Biochemist: The target is the Rho-GAP domain of rat Rho GTPase-activating protein 20.

Its sequence is: VSLPDICENDNLPKPILDMLSFLNQKGPLTKGIFRQSANMKSCRELKEKLNSGIEVHLDCESIFVIASVLKDFLRNIPESIFSSDLYDHWVCVMDQGNDEEKINTIQRLLDQLPRANVVFLRYLFGVLHNIEQHSLSNQMTAFNLAVCIAPSILWPPASSSPELENEFTKKVSLLIQFLIENCCRIF

The starting minibinder is: MKLTLKSLEDFFGKEIAKEMLKNSDLKDEPSEEELKELVKEFSKEFDLFDKETEKFFFAIFEN

Structure prediction before any mutation:
């Protein structure tokens, strides 16, 4: 289900905001956050609680479960949160000459997304930036985070071959790294 | 991008890199291919990556 379909006036659902807030608070202090996998049963159970409206106390959950559930939510957004229709444009951003040109192009592409997607991306990249700022403690650099999050947020159209997807993998990782490092200027 | 011993330390942290390297008496200077196989083997036994991240990780180093 797309973000516009589940958002009220472009406001993210409370469970999503709560997970982002928790990750922002505890993620910077967590080694391997967004990289380390989590138990599949625990992830399924948390997803079921969130979907059913049962009260969830996130501080009773493993932070790795919370991160994994958030990534799973992102992967289930049709055509990805960055929009697979714009994939060719996104992968070419890093070919620009300087940072100002890259930022301007990113902002023009963000303007083509549903507002709910941009709202989510602003929160997400704020969290990722905060984690990166504490990378000496948590071992998650902007590059590490980019590798771990990119497959959940940007992929080519369904008609693309796996080899084409792999061809642009490095460019996608560089783009996401740039977004993490420069989120304050971009959003 | 080239996978190196330093890449393992930078990406996984010193503790996990040391654990992988206990099993790395393959050579003093492992080849890139040997390091890729080490990461794959270790990943099967530990919670290094989710599957989507693992696929993406290796795609980066194959290009």
């Amino acid at each position: 289900v797309s973000l516009p379909d589940i958002c009220e006036n472009d406001n993210l659902p409370k469970p999503i905001l709560d997970m982002l807030s928790f990750l922002n608070q505890k993620g910077p202090l967590t080694k391997g956050i967004f990289r380390q996998s989590a138990n599949m049963k625990s992830c399924r159970e948390l997803k079921e609680k969130l979907n059913s409206g049962i009260e969830v106390h996130l501080d009773c959950e493993s932070i790795f479960v919370i991160a994994s559930v958030l990534k799973d939510f992102l992967r289930n957004i049709p055509e990805s949160i960055f929009s697979s229709d714009l994939y060719d444009h996104w992968v070419c951003v890093m070919d620009q000459g300087n940072d100002e040109e890259k930022i301007n192009t990113i902002q023009r592409l963000l303007d083509q997304l549903p507002r709910a997607n941009v709202v989510f991306l602003r929160y997400l990249f704020g969290v990722l930036h905060n984690i990166e700022q504490h990378s000496l403690s948590n071992q998650m650099t902007a590059f590490n985070l980019a590798v771990c999050i990119a497959p959940s947020i940007l992929w080519p159209p369904a008609s693309s071959s796996p080899e084409l997807e792999n061809e642009f993998t490095k460019k996608v990782s560089l783009l996401i790294q740039f977004l993490i490092e420069n989120c304050c200027r971009i959003f | 991008m080239k996978l190196t011993l330093k890449s393992l330390e930078d990406f996984f942290g010193k503790e996990i890199a040391k654990e992988m390297l206990k099993n790395s008496d393959l050579k003093d200077e492992p080849s890139e291919e040997e390091l890729k196989e080490l990461v794959k083997e270790f990943s099967k036994e530990f919670d290094l990556f989710d599957k989507e991240t693992e696929k993406f990780f290796f795609a980066i180093f194959e290009n």

Every structure and every effect on binding we discuss is predicted by computation rather than measured.

What happens in the first trial, with Phe49→Asp in a binder loop?

Structural biologist: It underperforms the starting design in silico by a wide margin. Phe49 rests against target Arg35, and the variant has no reliable binding pose. Aspartate might seem a natural partner for arginine, but this spot may prefer a nonpolar surface lying along the arginine side chain.

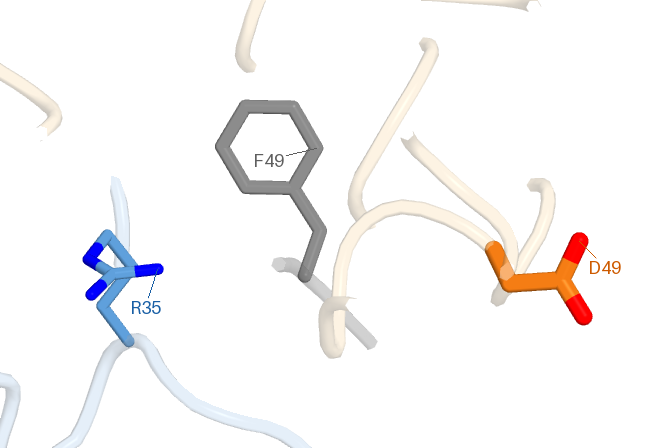
Phe49→Asp overlaid on the earlier pose near target Arg35, with the old side chain gray, the new one orange and the target blue. Throughout, dashed lines are the polar contacts of just the one model drawn; the discussion ignores those that don't recur across predictions.

Biochemist: What about Gly13→Ala/Ala59→Ile, in a loop and helix 4 respectively?

Structural biologist: That pair also underperforms badly in silico. Gly13 only grazes target Gln139, while Ala59 sits against target Thr169. With both enlarged, the binder cannot be placed with confidence. Lost loop flexibility or an awkward fit for the branched isoleucine could be responsible.

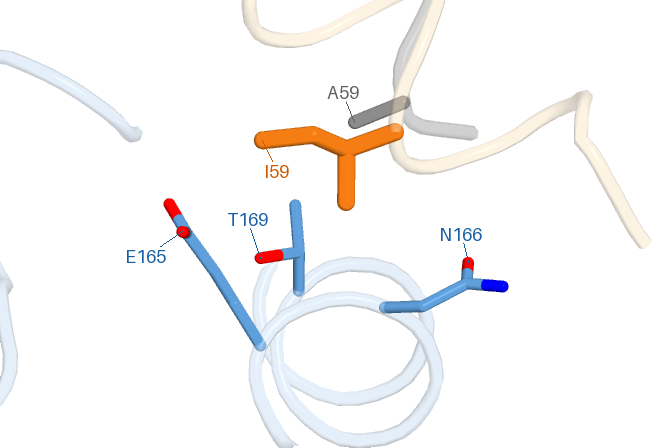
Ala59→Ile beside target Glu165, Asn166 and Thr169.

Biochemist: How does Ile60→Val, in helix 4, fare?

Structural biologist: It outperforms the starting design in silico and becomes the current lead. Ile60 leans on target Val147, whereas valine lightly brushes target Phe143, Thr169 and Ser173. Trimming one carbon keeps the position hydrophobic and may let the helix settle differently, though such light contacts don't clearly explain the gain.

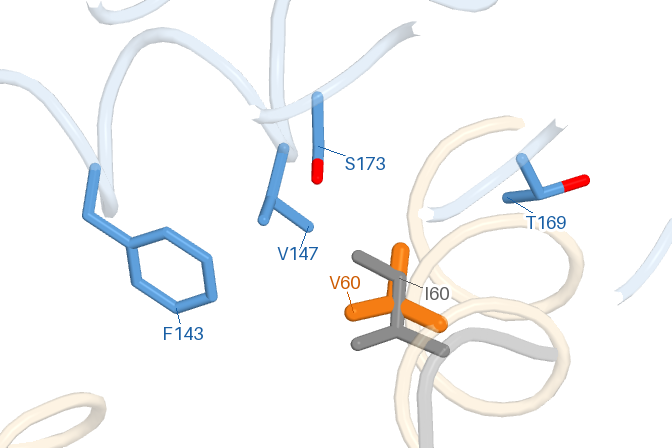
Ile60→Val among target Phe143, Val147, Thr169 and Ser173.

Biochemist: And Asp47→Gly/Phe56→Tyr on that background?

Structural biologist: This underperforms the current lead in silico. Phe56, in helix 4, nestles among target Val147, Ala150, Pro151, Thr169, Val172 and Ser173. Tyrosine adds a hydrogen bond to the Thr169 backbone but loses Val172 and Ser173. In the loop, Gly47 trades aspartate's light contacts for hydrogen bonding to target Ser37, and binder Asp50 gains a backbone hydrogen bond with target Arg35. Perhaps these bonds cannot repay poorer packing in a largely nonpolar patch, although glycine's flexibility could also cost something.

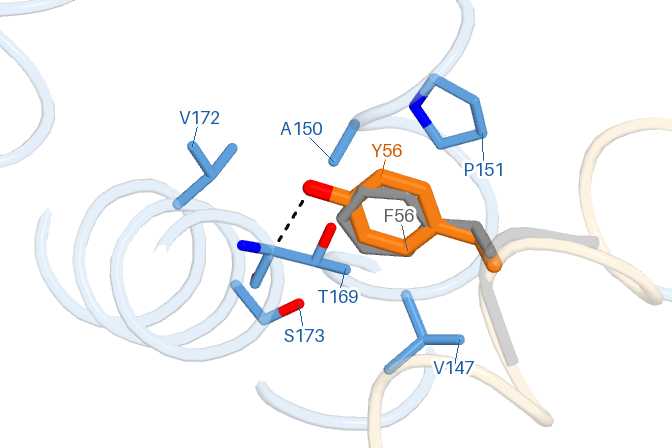
Phe56→Tyr with target Val147, Ala150, Pro151, Thr169, Val172 and Ser173.

Biochemist: What does Phe12→Pro do in helix 1?

Structural biologist: In silico, it underperforms severely. Phe12 lies against target Arg35, and no dependable pose emerges with proline. Besides removing the ring, proline lacks the amide hydrogen used in helical bonding and restricts the backbone, so it may distort this part of the binder.

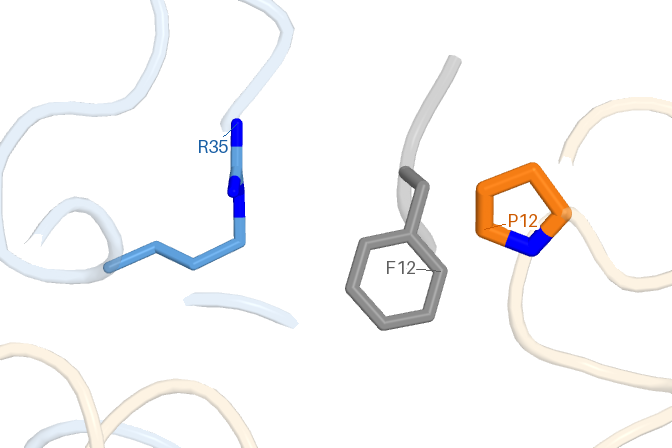
Phe12→Pro overlaid on the earlier pose beside target Arg35.

Biochemist: What comes of Asp10→Asn/Asp50→Glu/Glu52→Ile?

Structural biologist: The combination greatly underperforms in silico. In the current lead, Asp10 hydrogen-bonds through its backbone to target Asn144, loop residue Asp50 forms a salt bridge with target Lys71, and Glu52 in helix 4 lies against target Arg75 and Pro151. The variant's placement is uncertain, and this trial alone cannot separate the removal of charges from the lengthening of residue 50.

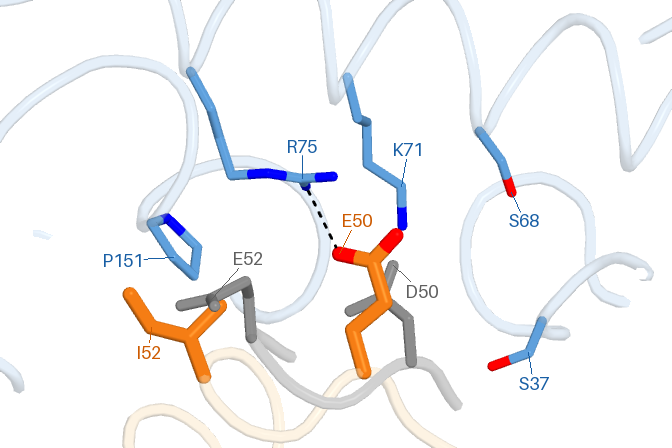
Asp50→Glu/Glu52→Ile with target Ser37, Ser68, Lys71, Arg75 and Pro151.

Biochemist: How about Phe49→Gln/Glu52→Val/Phe61→Trp?

Structural biologist: It underperforms heavily in silico too. Phe49 meets target Arg35, Glu52 meets target Arg75 and Pro151, and Phe61 in helix 4 meets target Phe143. Afterwards there is no trustworthy pose to inspect. A polar residue at 49 may again be unwelcome, but valine's weak helix preference and tryptophan's bulk are also candidates.

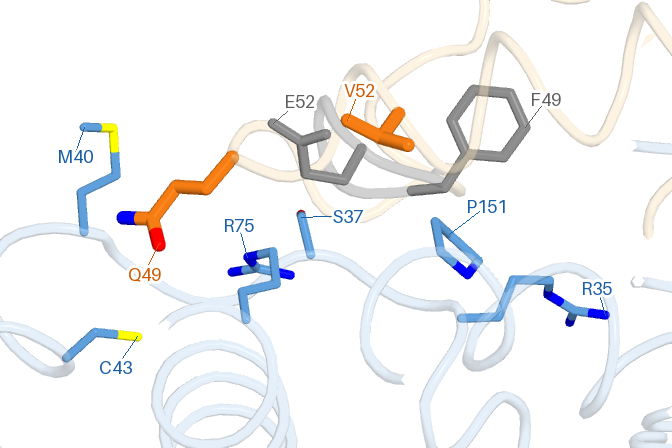
Phe49→Gln/Glu52→Val with target Arg35, Ser37, Met40, Cys43, Arg75 and Pro151.

Biochemist: And Leu48→Ile/Phe49→Gln/Val60→Ile?

Structural biologist: Against the current lead, it underperforms sharply in silico, with no convincing docked arrangement. Leu48's backbone hydrogen-bonds to target Arg35, and isoleucine's branching near the main chain might disturb that. The variant also swaps the ring beside Arg35 for an amide and undoes the favorable valine near target Phe143, Thr169 and Ser173. Any of these could contribute.

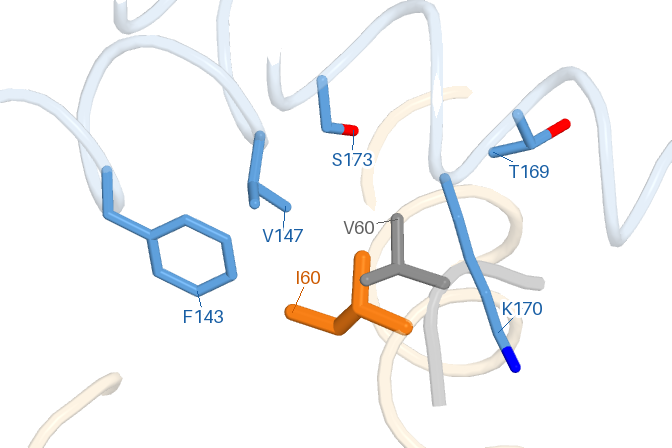
Val60→Ile with target Phe143, Val147, Thr169, Lys170 and Ser173.

Biochemist: What happens with Phe49→Met/Glu52→Ile/Ala59→Leu?

Structural biologist: This one outperforms the current lead in silico, and all three replacements carry forward. Met49 keeps the contact with target Arg35, consistent with a nonpolar preference there. Ile52 covers target Arg75 and Pro151 as glutamate did, so a negative charge appears dispensable. Leu59 retains target Thr169 and also reaches Asn166. The credit can't be divided, but Glu52→Ile is clearly tolerated here despite its earlier appearance in a losing combination.

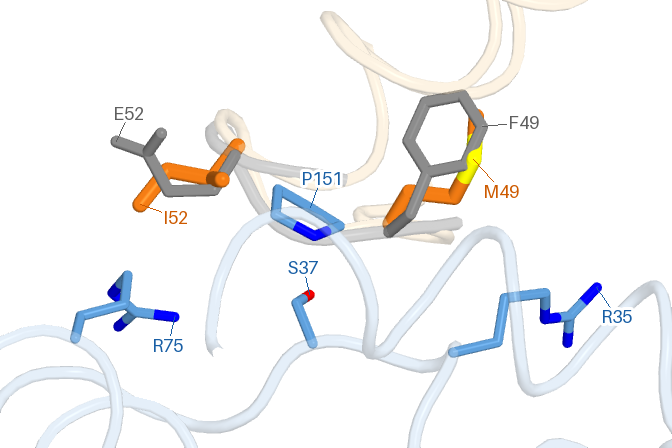
Phe49→Met/Glu52→Ile with target Arg35, Ser37, Arg75 and Pro151.

Biochemist: From there, what does Leu48→Ile/Asp50→Glu/Lys55→Arg give?

Structural biologist: A design that underperforms by a long way in silico. Beforehand, Leu48 skims target Arg35, Gln36 and Ser37, Asp50 pairs with target Lys71, and Lys55 in helix 4 has no persistent partner on the target. Each replacement is chemically conservative, yet the pose becomes unreliable, suggesting that precise shape matters, perhaps in the loop.

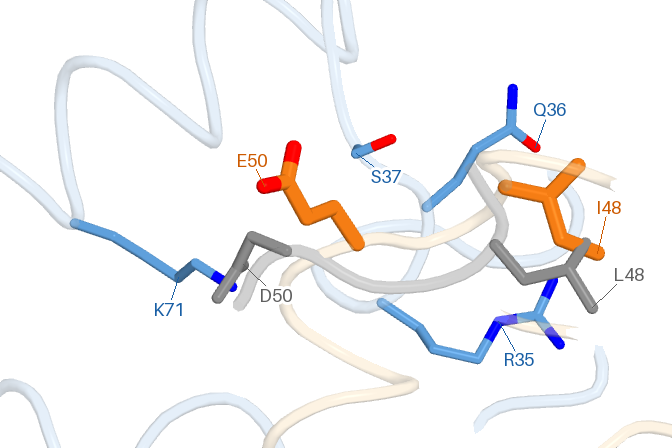
Leu48→Ile/Asp50→Glu overlaid on the earlier pose near target Arg35, Gln36, Ser37 and Lys71.

Biochemist: How does Leu48→Gln/Thr53→Tyr compare?

Structural biologist: It strongly underperforms in silico. Leu48 has only glancing contacts, but Thr53 in helix 4 hydrogen-bonds to target Lys71 and fits against target Cys148. Tyrosine may be too large for that space, although without a credible pose or separate variants, glutamine can't be cleared.

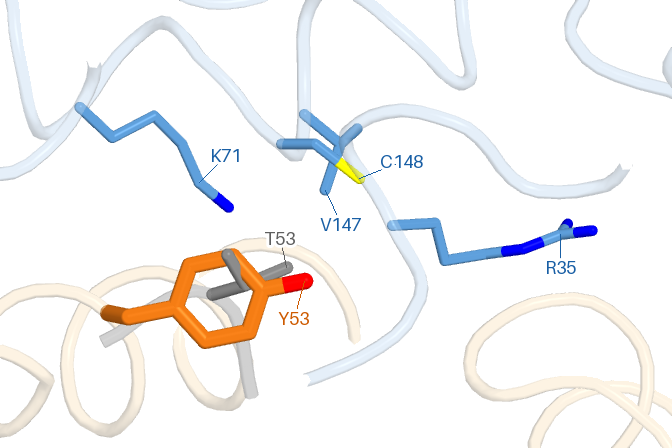
Thr53→Tyr with target Arg35, Lys71, Val147 and Cys148.

Biochemist: And Phe12→Val/Leu59→Ser?

Structural biologist: The pair outperforms in silico, so this variant becomes the current lead. Val12 still touches target Arg35, showing that the contact needs no aromatic ring. Ser59 gives up target Asn166 but stays against target Thr169 and now hydrogen-bonds to it, a natural use of its hydroxyl.

Elsewhere, binder Phe11 shifts its backbone hydrogen bond from target Asn144 to Arg35 and gains contact with target Cys148, while binder Asp47 settles against target Gln36. Binder Met49 loosens from Arg35, and binder Thr53 loses its hydrogen bond to target Lys71. The gain may reflect this wider adjustment, and neither replacement can claim it alone.

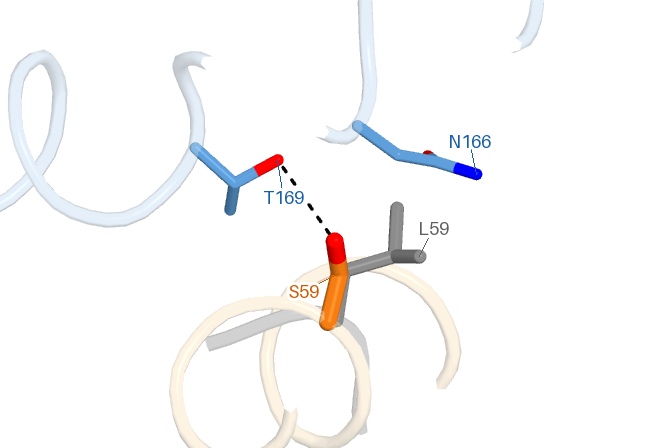
Leu59→Ser beside target Asn166 and Thr169.

Biochemist: What about Phe11→Asn/Met49→Leu/Ile52→Trp?

Structural biologist: In silico it underperforms the current lead drastically, and its position on the target is unresolved. Phe11, in helix 1, spans target Arg35, Asn144, Val147 and Cys148, a surface that a small polar asparagine would struggle to cover. That is a plausible cause, but tryptophan could also crowd target Arg75 and Pro151, where Ile52 sits. Met49 makes only light contact with target Arg35 and Ser37, and leucine's effect is unknown.

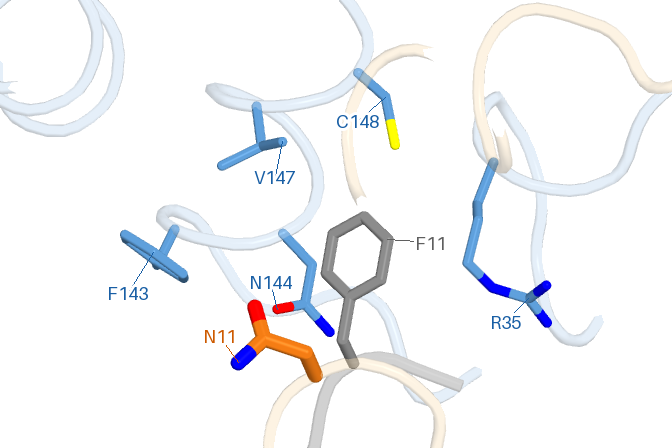
Phe11→Asn overlaid on the earlier pose with target Arg35, Phe143, Asn144, Val147 and Cys148.

Biochemist: What is the result of Asp47→Asn/Glu62→Ser?

Structural biologist: It roughly ties in silico, so the current lead stays. Asn47 no longer rests against target Gln36 but keeps the backbone-to-backbone hydrogen bond with target Ser37, which needs no charged side chain. At position 62 in helix 4, neither residue steadily engages the target.

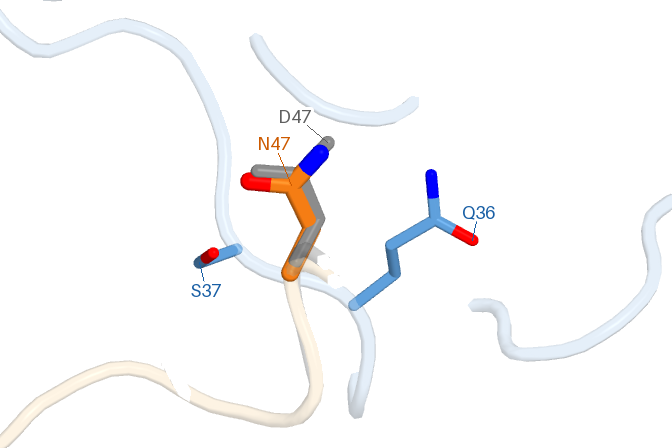
Asp47→Asn beside target Gln36 and Ser37.

Biochemist: How does Leu48→Ile/Asp50→Glu do?

Structural biologist: It underperforms by a large margin in silico. The current lead has Leu48's backbone bonded to target Arg35 and Asp50 paired with target Lys71, while the variant has no well-defined pose. These loop replacements are therefore damaging even without Lys55→Arg.

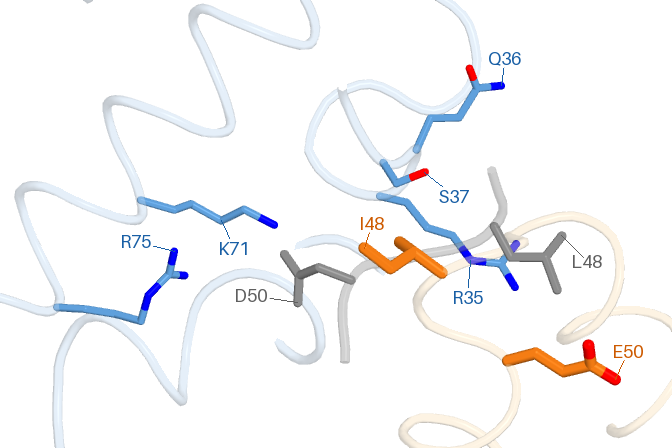
Leu48→Ile/Asp50→Glu with target Arg35, Gln36, Ser37, Lys71 and Arg75.

Biochemist: And Asp50→Glu by itself?

Structural biologist: Even alone, it underperforms severely in silico and leaves the pose uncertain. Glutamate keeps the charge but adds a methylene, so the salt bridge to target Lys71, or the loop's own shape, probably depends on aspartate's shorter reach. This could account for every losing combination that contains it, and it leaves the effect of Leu48→Ile unsettled.

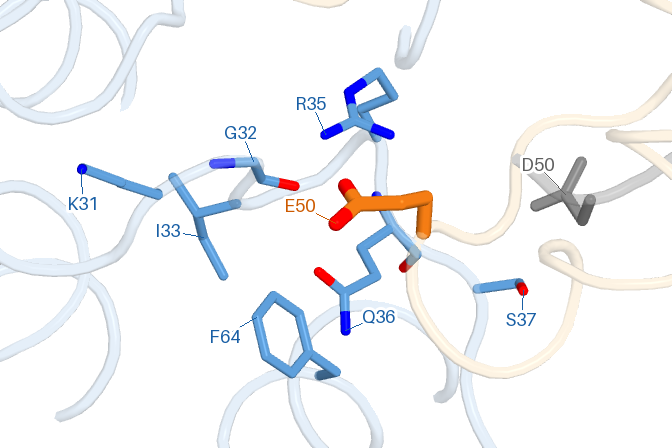
Asp50→Glu overlaid on the earlier pose with target Lys31, Gly32, Ile33, Arg35, Gln36, Ser37 and Phe64.

Biochemist: Which design comes out best overall?

Structural biologist: The one carrying Phe12→Val/Phe49→Met/Glu52→Ile/Ala59→Ser/Ile60→Val. It far outperforms the starting design in silico, and its interface is predicted with confidence.

Its sequence is: MKLTLKSLEDFVGKEIAKEMLKNSDLKDEPSEEELKELVKEFSKEFDLMDKITEKFFFSVFEN

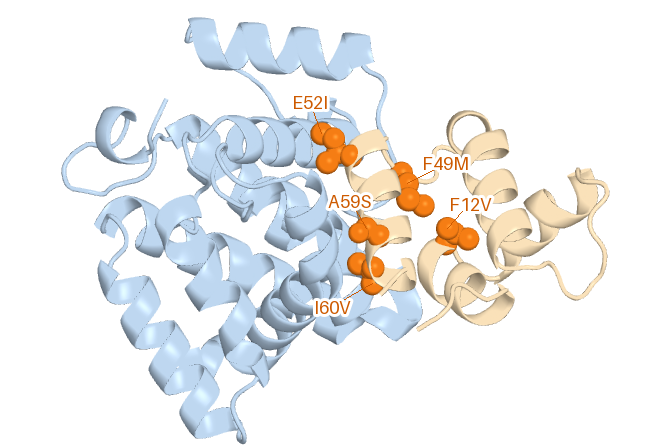
The whole final complex, with the target pale blue, the binder pale orange and side chains that differ from the start as orange spheres.

Biochemist: So what does this target want from a binder?

Structural biologist: The predictions favor nonpolar cover around target Val147, supplied by binder Phe11, Phe56 and Phe57. Around these rings they favor modest side chains on the binder: Val12 against target Arg35, Ile52 against Arg75 and Pro151, Thr53 against Cys148, Ser59 hydrogen-bonding to Thr169, and Val60 against Phe143 and Thr169. Of the gains, only Val60's is isolated.

In the binder loop, they favor aspartate at 50 for target Lys71, backbone hydrogen bonds from 47 and 48 to target Ser37 and Arg35, and methionine or phenylalanine at 49.

They argue most directly against glutamate at 50, aspartate at 49 and proline at 12. A polar residue at 11, large aromatics at 52 or 53, and tyrosine at 56 also look risky, though that evidence comes only from combined replacements.